# Shaping a minibinder for a Thermotoga petrophila Panacea domain

A phenylalanine flanked by two tyrosines marked one loop of the binding site on the target, the antitoxin SocA-like Panacea domain-containing protein from Thermotoga petrophila.

Target sequence: MRKTYEVIRAILRKTGPILKTKLLKLLFLVDYYAIKKIGKQITDLDYKKYFYGPYDKNFELVLNKMYVEGLIHTEEHIIEPGPFETGKINLSNEEKEILDEVLQKYGEMTLNEVLEEIYKLDEIKKYSLHSRIGSEKFEKNRNRPLVM

Starting minibinder, 93 residues: QLSRVLKFTDEDKEILRKIIREIVAEAKASGGKDIQKLLEKAKDLQKKEMDKLVKKYKASGKYSNDIVEDAAMRLGHKLEPELVDQLDAVAAQ

The predicted pose of the binder on its target:
């Protein structure tokens, strides 16, 4: 299943046109909070800590595939929903809540403001340049089980 | 009136790729020692040259600041894996 596509579709429906690099940072923040809240990423992106923050070198390949399928439209910098982006967003209610909280907090920020906020995150400070940002290194603040 | 598309020239990119080649050559000459130190050096050098490039394009008046910054960040993200892959190859010898 293309969960990464679903998250991108959901973001773009809520933001409208945004910069490609801002989309990537919002995707990272969605996955960051998903790890903290439910123990796993929503997307299958593989982030490393780069000079300009978390990045997956395959991100442009994902966008190219979505563009060919008509799910996004993009010029060089701006990305928006494509002509064939229709139908239901296939994410759980819990995943949608995480997305909504991320967009509420970061969605109106500039690209540079979002990047500054990412660098403040304790888990990101811990990583060496170009190391993989993996869930096993995240401090967990997950909801405790209601039943023990 | 502002252009919605910024594509850096081959000359612009070459300045940054030259840094990559110089850092990789240093890594080869040291036998792959101190790769993290070389990464920090590459970061500083690329940031300096990228800042010059951003200033140049902002001063042109042809693009919004957001587009210039997006273009620069995307170029940085494109070039950085090239550096990392080459340094990983040196370290694996």
């Amino acid at each position: 299943m293309r969960k990464t596509y679903e998250v991108i579709r959901a973001i773009l429906r809520k933001t409208g046109p945004i910069l490609k690099t801002k989309l990537l940072k919002l995707l990272f923040l969605v996955d960051y909070y998903a790890i903290k809240k439910i123990g796993k990423q929503i997307t299958d992106l593989d982030y490393k800590k780069y000079f300009y923050g978390p990045y997956d070198k395959n991100f442009e390949l994902v966008l190219n595939k979505m563009y060919v399928e008509g799910l996004i439209h993009t010029e060089e910098h701006i990305i928006e929903p494509g002509p064939f982006e229709t139908g239901k967003i296939n994410l759980s209610n819990e995943e949608k809540e995480i997305l909504d909280e991320v967009l509420q907090k970061y969605g109106e920020m500039t690209l540079n403001e979002v990047l500054e906020e990412i660098y403040k995150l304790d888990e990101i400070k811990k990583y060496s340049l170009h190391s993989r940002i993996g869930s096993e290194k995240f401090e967990k603040n997950r909801n405790r089980p209601l039943v023990m | 009136q502002l252009s919605r598309v910024l594509k850096f020239t081959d000359e612009d990119k070459e300045i940054l790729r030259k840094i990559i080649r110089e850092i990789v050559a240093e890594a080869k000459a040291s036998g792959g020692k101190d790769i993290q130190k070389l990464l920090e050096k590459a970061k500083d050098l690329q940031k300096k040259e990228m800042d010059k490039l951003v200033k140049k394009y902002k001063a042109s008046g042809k693009y919004s600041n957001d587009i210039v910054e997006d273009a620069a960040m995307r170029l940085g993200h494109k070039l950085e894996p090239e550096l990392v892959d080459q340094l990983d190859a040196v370290a694996a010898q």

All structures and binding effects described here were predicted by computer, and none was measured at the bench. Each variant was made from, and compared with, the best design so far, called the template.

## 1. E80R

Binder Glu80, in helix 3, was replaced with arginine. The glutamate had rested against target Tyr50, Phe51 and His130, hydrogen bonding to His130 and the Phe51 backbone. In the prediction, E80R seemed to hurt binding severely. The variant could not be placed reliably on the target. Arginine is longer, positive and a hydrogen bond donor, so it probably could not serve where a carboxylate had accepted bonds.

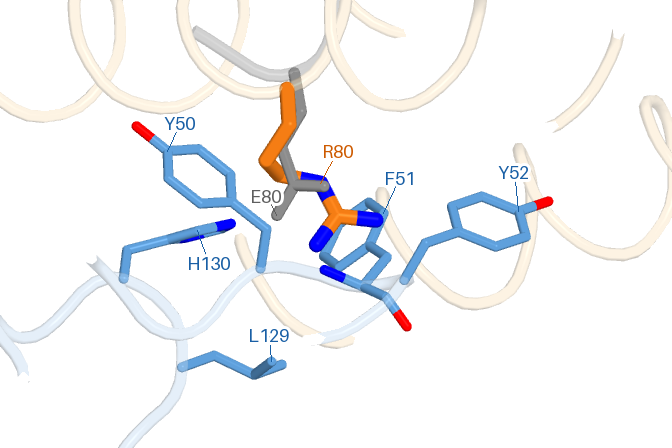
E80R laid onto the template's pose, with the old side chain gray, the new one orange, and target Tyr50, Phe51, Tyr52, Leu129 and His130 blue. Dashes in these pictures mark polar contacts in a single prediction; the discussion ignores those that don't recur across predictions.

## 2. D66F

Binder Asp66, which lay against target Leu19 from helix 3, became phenylalanine. The binder with D66F was expected to bind far less avidly than the template. No dependable binding arrangement emerged. Although a leucine neighbor might seem to invite a hydrophobic partner, the ring may have been too bulky, or the lost charge may have mattered.

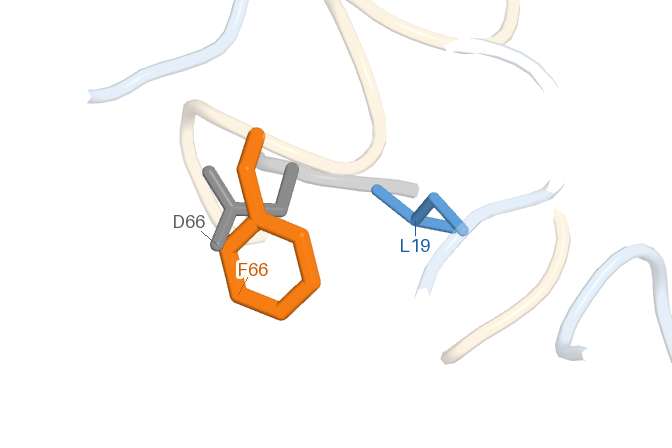
D66F beside target Leu19.

## 3. H77I

Isoleucine replaced binder His77, a helix 3 residue that had hydrogen bonded to target Lys25 and nestled among Tyr50, Tyr52 and Tyr55. Benchmarked against the template, the H77I variant ranked lower for predicted binding. Of those partners, isoleucine kept only Tyr55. Binder Pro81 also lost touch with target Tyr50, while binder Glu69 gained packing against target Asn112. A branched, nonpolar side chain probably fitted the tyrosine cluster less well than a flat, polar ring.

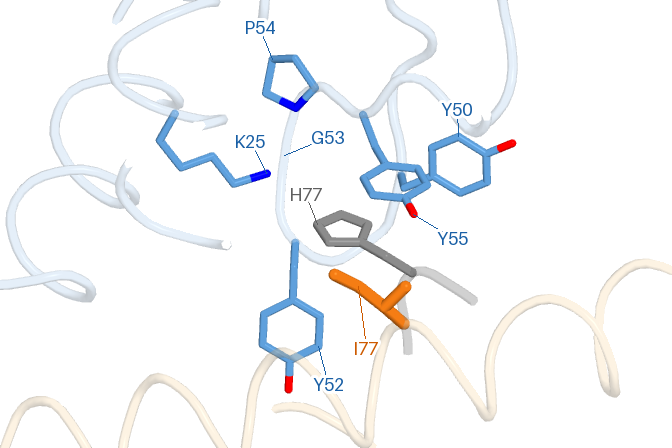
H77I with target Lys25, Tyr50, Tyr52 and Tyr55.

## 4. V5Y

Binder Val5, in the loop near the N-terminus, had touched target Glu76 and was changed to tyrosine. Computationally, the binder carrying V5Y bound comparably to the template, and valine stayed. Tyrosine kept that contact and added packing and a hydrogen bond with target Glu75. The new bond may have done little more than replace bonds to water.

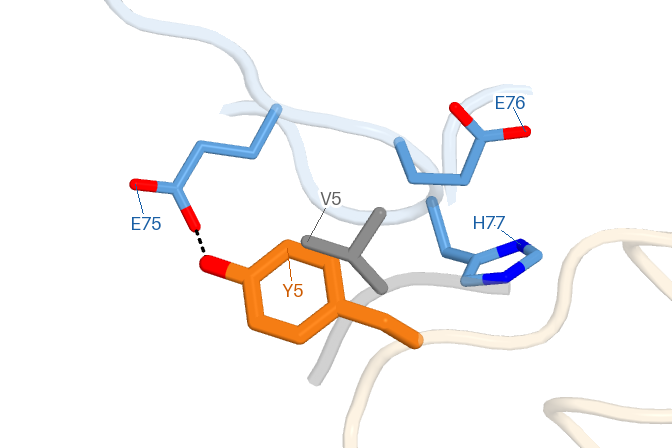
V5Y with target Glu75, Glu76 and His77.

## 5. D70E

Binder Asp70, in helix 3, was lengthened to glutamate. It had contacted target Leu19 and Thr21, with hydrogen bonds to target His77 and to both the side chain and backbone of Thr21. In the model, D70E seemed to help binding, and the variant became the template. Glutamate retained Leu19 and the Thr21 bonds, but now lay against target His77 without a hydrogen bond. The extra methylene plausibly let the carboxylate reach Thr21 more comfortably while adding packing surface.

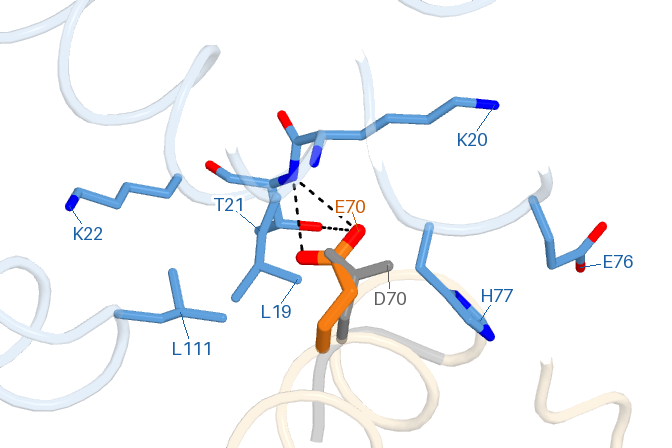
D70E with target Leu19, Lys20, Thr21 and His77.

## 6. H77Q

Binder His77, at this point bonded to target Lys25 and touching Tyr52 and Tyr55, was replaced with glutamine. The H77Q binder was predicted to hold the target less avidly than the template. Glutamine preserved all those interactions, so the contacts did not explain the drop. Taken with the isoleucine variant, this suggested that the ring itself mattered among the tyrosines.

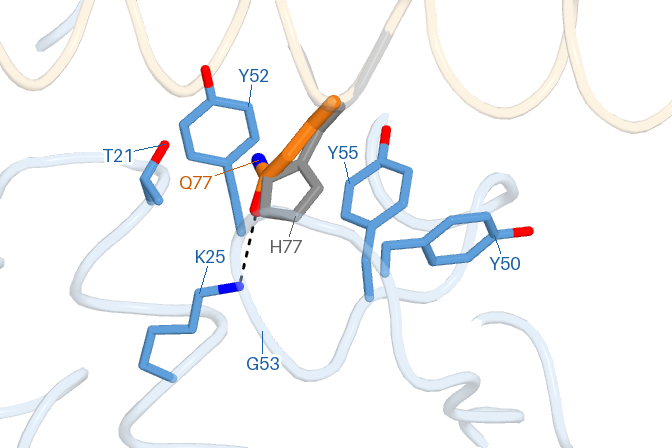
H77Q with target Lys25, Tyr50, Tyr52 and Tyr55.

## 7. L6N

Asparagine replaced binder Leu6, a loop residue whose backbone had hydrogen bonded to target His77. Set against the template, the L6N variant ranked far lower for computed binding. Its position on the target was left uncertain. Although the bond came from the backbone, the hydrophobic side chain may have held the loop in the shape needed to make it.

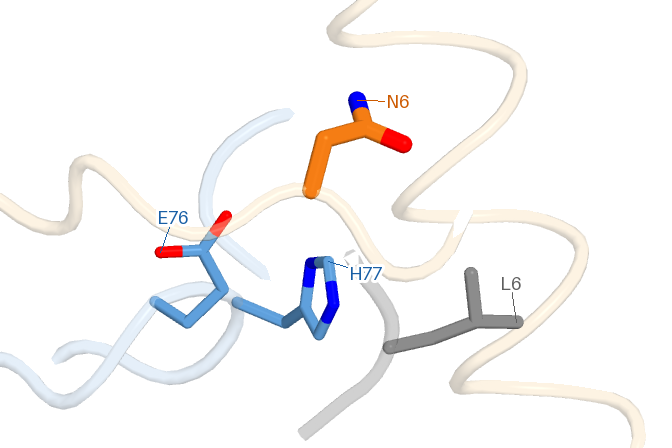
L6N laid onto the template's pose, near target Glu76 and His77.

## 8. L6M

The same binder Leu6, with its backbone bond to target His77, was changed to methionine. In the calculations, the L6M binder bound about as well as the template, which kept its leucine. The backbone bond survived. Elsewhere, binder Arg74 gained a hydrogen bond to target His77, and binder Leu83 lost contact with target Phe51. Methionine, hydrophobic and similar in size, probably supported the loop much as leucine had.

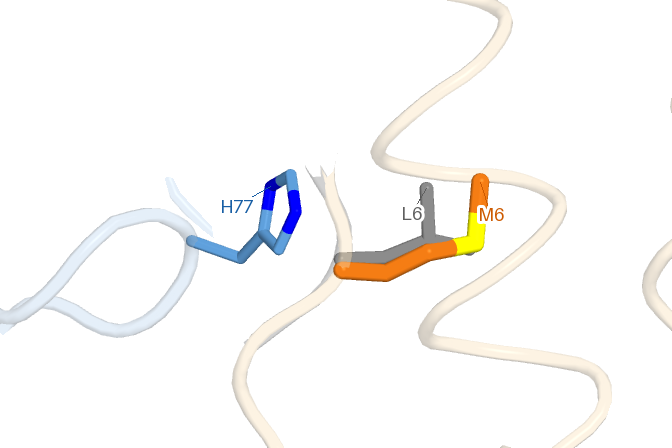
L6M beside target His77.

## 9. R74E

Binder Arg74, in helix 3, was reversed in charge to glutamate. It had formed salt bridges with target Glu60 and Glu76 and bonded to the Glu76 backbone, while sitting near the positive target Lys20. As modelled, R74E appeared to help binding, and it was carried forward alongside D70E.

Glutamate leaned on target Lys20 and hydrogen bonded to target His77. It also lay close to the like-charged target Glu76, which lost its contact with binder Lys7. Relief of the repulsion with Lys20, together with the new bond, may have outweighed the lost salt bridges.

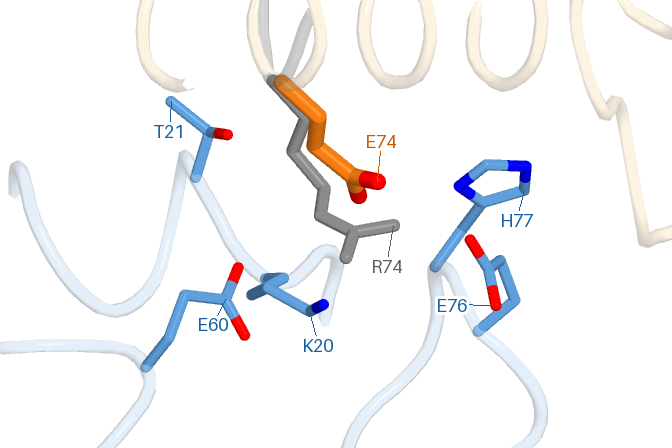
R74E with target Lys20, Glu60, Glu76 and His77.

## 10. L6R

Binder Leu6, still linked through its backbone to target His77, was replaced with arginine. The L6R binder was expected to bind much less avidly than the template. Arginine made no lasting contact with the target. Binder Ile67 lost target Ile78, and binder Glu70 lost a bond to the target Lys20 backbone. Binder Glu74 gained a salt bridge with Lys20 and traded target Glu76 for Glu60 as its like-charged neighbor. As with asparagine, a polar side chain probably unsettled the loop, here with effects reaching helix 3.

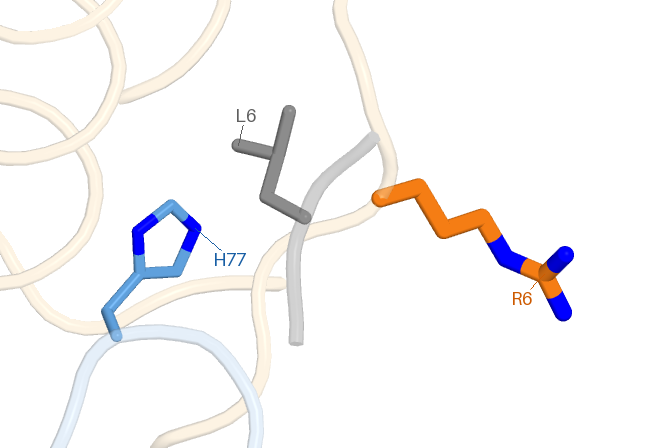
L6R with target His77.

## 11. L39M

Methionine replaced binder Leu39, which had touched target His130 from helix 2. Compared with the template, the L39M variant ranked about equally for predicted binding and was not kept. Methionine made the same contact, suggesting that either medium-sized hydrophobic side chain sufficed.

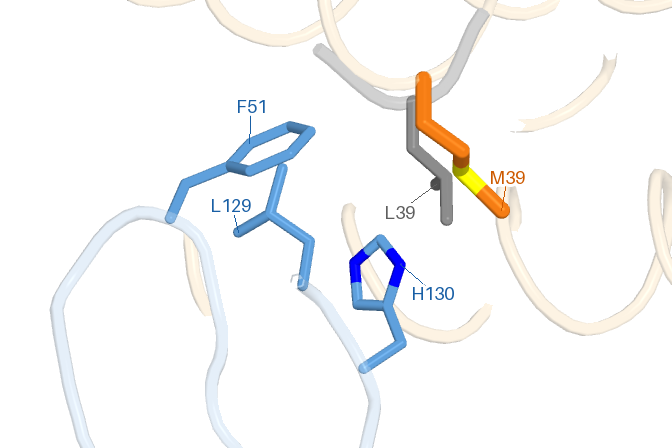
L39M with target Phe51, Leu129 and His130.

## 12. E70Q

Binder Glu70 was changed to its neutral counterpart, glutamine. It had contacted target Leu19, Lys20, Thr21 and His77, hydrogen bonding to the Thr21 side chain and the backbones of Lys20 and Thr21. Computationally, the E70Q binder bound unfavorably compared with the template.

Glutamine kept everything except the Lys20 backbone bond. Binder Glu74 gained a salt bridge to target Lys20 but also approached the like-charged target Glu60. A carboxylate can accept bonds through both oxygens, which likely suited the backbone NH groups at the start of this target helix better than an amide did.

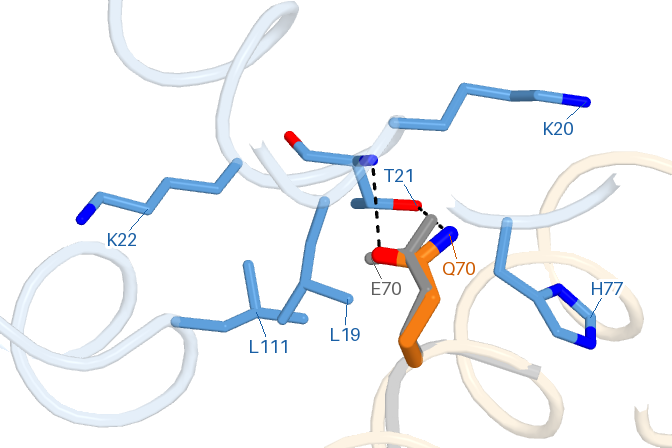
E70Q with target Leu19, Lys20, Thr21 and His77.

## 13. M73Q

Binder Met73, in helix 3, had lain against target Thr21, Tyr52, Leu111 and Leu115, and was replaced with glutamine. M73Q seemed to matter little for predicted binding, and methionine stayed. Glutamine reached only Thr21 and Leu111, and binder Glu80 lost its bond and packing with target His130. The contacts did not explain why these losses were tolerated.

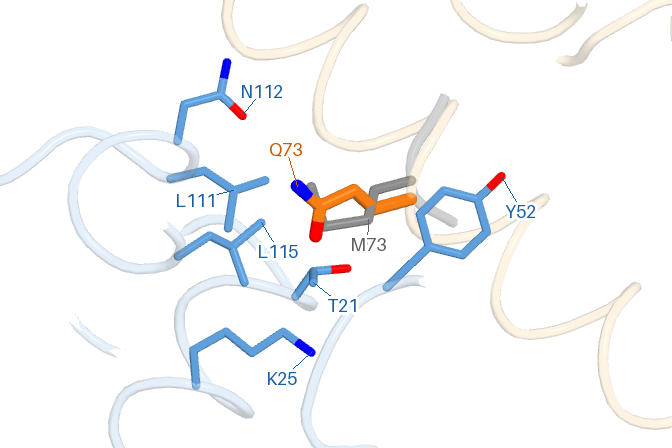
M73Q with target Thr21, Tyr52, Leu111 and Leu115.

## 14. P81D

Aspartate replaced binder Pro81, which had touched target Tyr50 from within helix 3. The P81D binder was predicted to bind more avidly than the template and took its place. Aspartate hydrogen bonded to Tyr50 and rested against both it and target Lys57, while binder Gln46 gained contact with target Phe51. The new bond and a negative charge near lysine probably helped, and removing proline may also have eased strain in the helix.

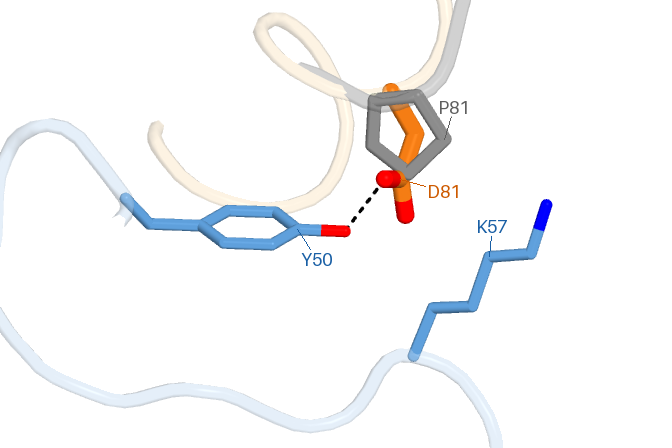
P81D with target Tyr50 and Lys57.

## 15. E40Q

Binder Glu40, in helix 2, had contacted target Leu129 and was changed to glutamine. Benchmarked against the template, the E40Q variant ranked about level for modelled binding and was not adopted. Glutamine had no consistent target partner, and binder Lys47 lost touch with target Tyr52. Both contacts were probably peripheral.

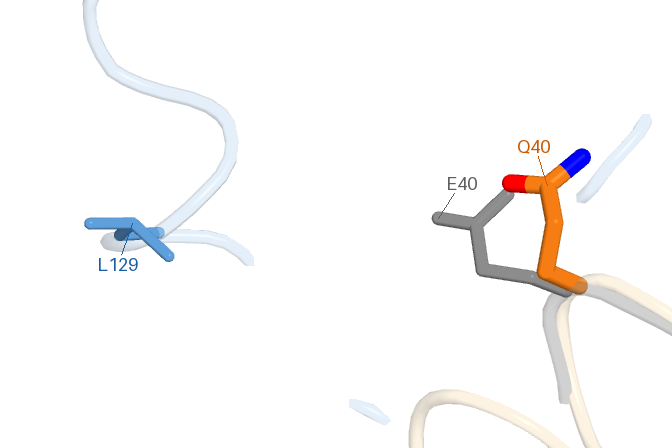
E40Q with target Leu129.

## The resulting design

The best design carried D70E+R74E+P81D. It ranked far above the starting design for predicted binding, and its interface was modelled with confidence.

Final sequence: QLSRVLKFTDEDKEILRKIIREIVAEAKASGGKDIQKLLEKAKDLQKKEMDKLVKKYKASGKYSNDIVEEAAMELGHKLEDELVDQLDAVAAQ

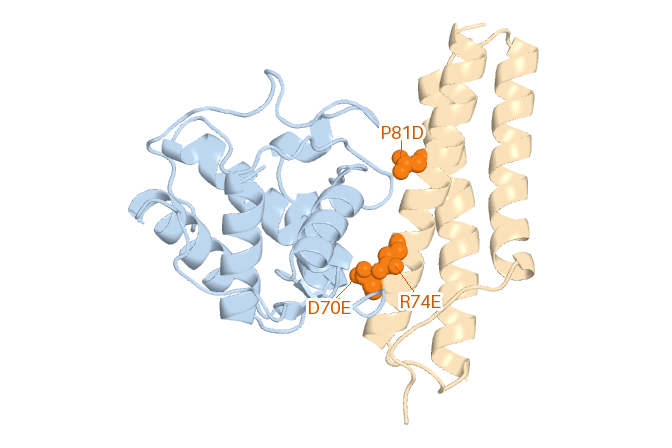
The final complex, with the target pale blue, the binder pale orange and the D70E+R74E+P81D side chains as orange spheres.

## What this target wanted from a binder

The predictions favored an interface carried by helix 3, with acidic side chains at particular sites. Binder Glu70 met the target backbone around Thr21, where both length and charge appeared to count. Binder Glu74 lay by target Lys20 and His77, binder Glu80 bonded to the target Phe51 backbone and His130, and binder Asp81 met target Tyr50 and Lys57. The predictions also favored histidine at binder position 77, among the target's tyrosines, and leucine or methionine at loop position 6.

The replacements to avoid, by the same predictions, were arginine at binder position 80, phenylalanine for Asp66, and asparagine or arginine at position 6. Isoleucine or glutamine at 77 and glutamine at 70 carried smaller penalties, and acids were preferred to arginine at 74 and proline at 81. Binder positions 5, 39, 40 and 73 each tolerated the one replacement tried, with no clear predicted gain.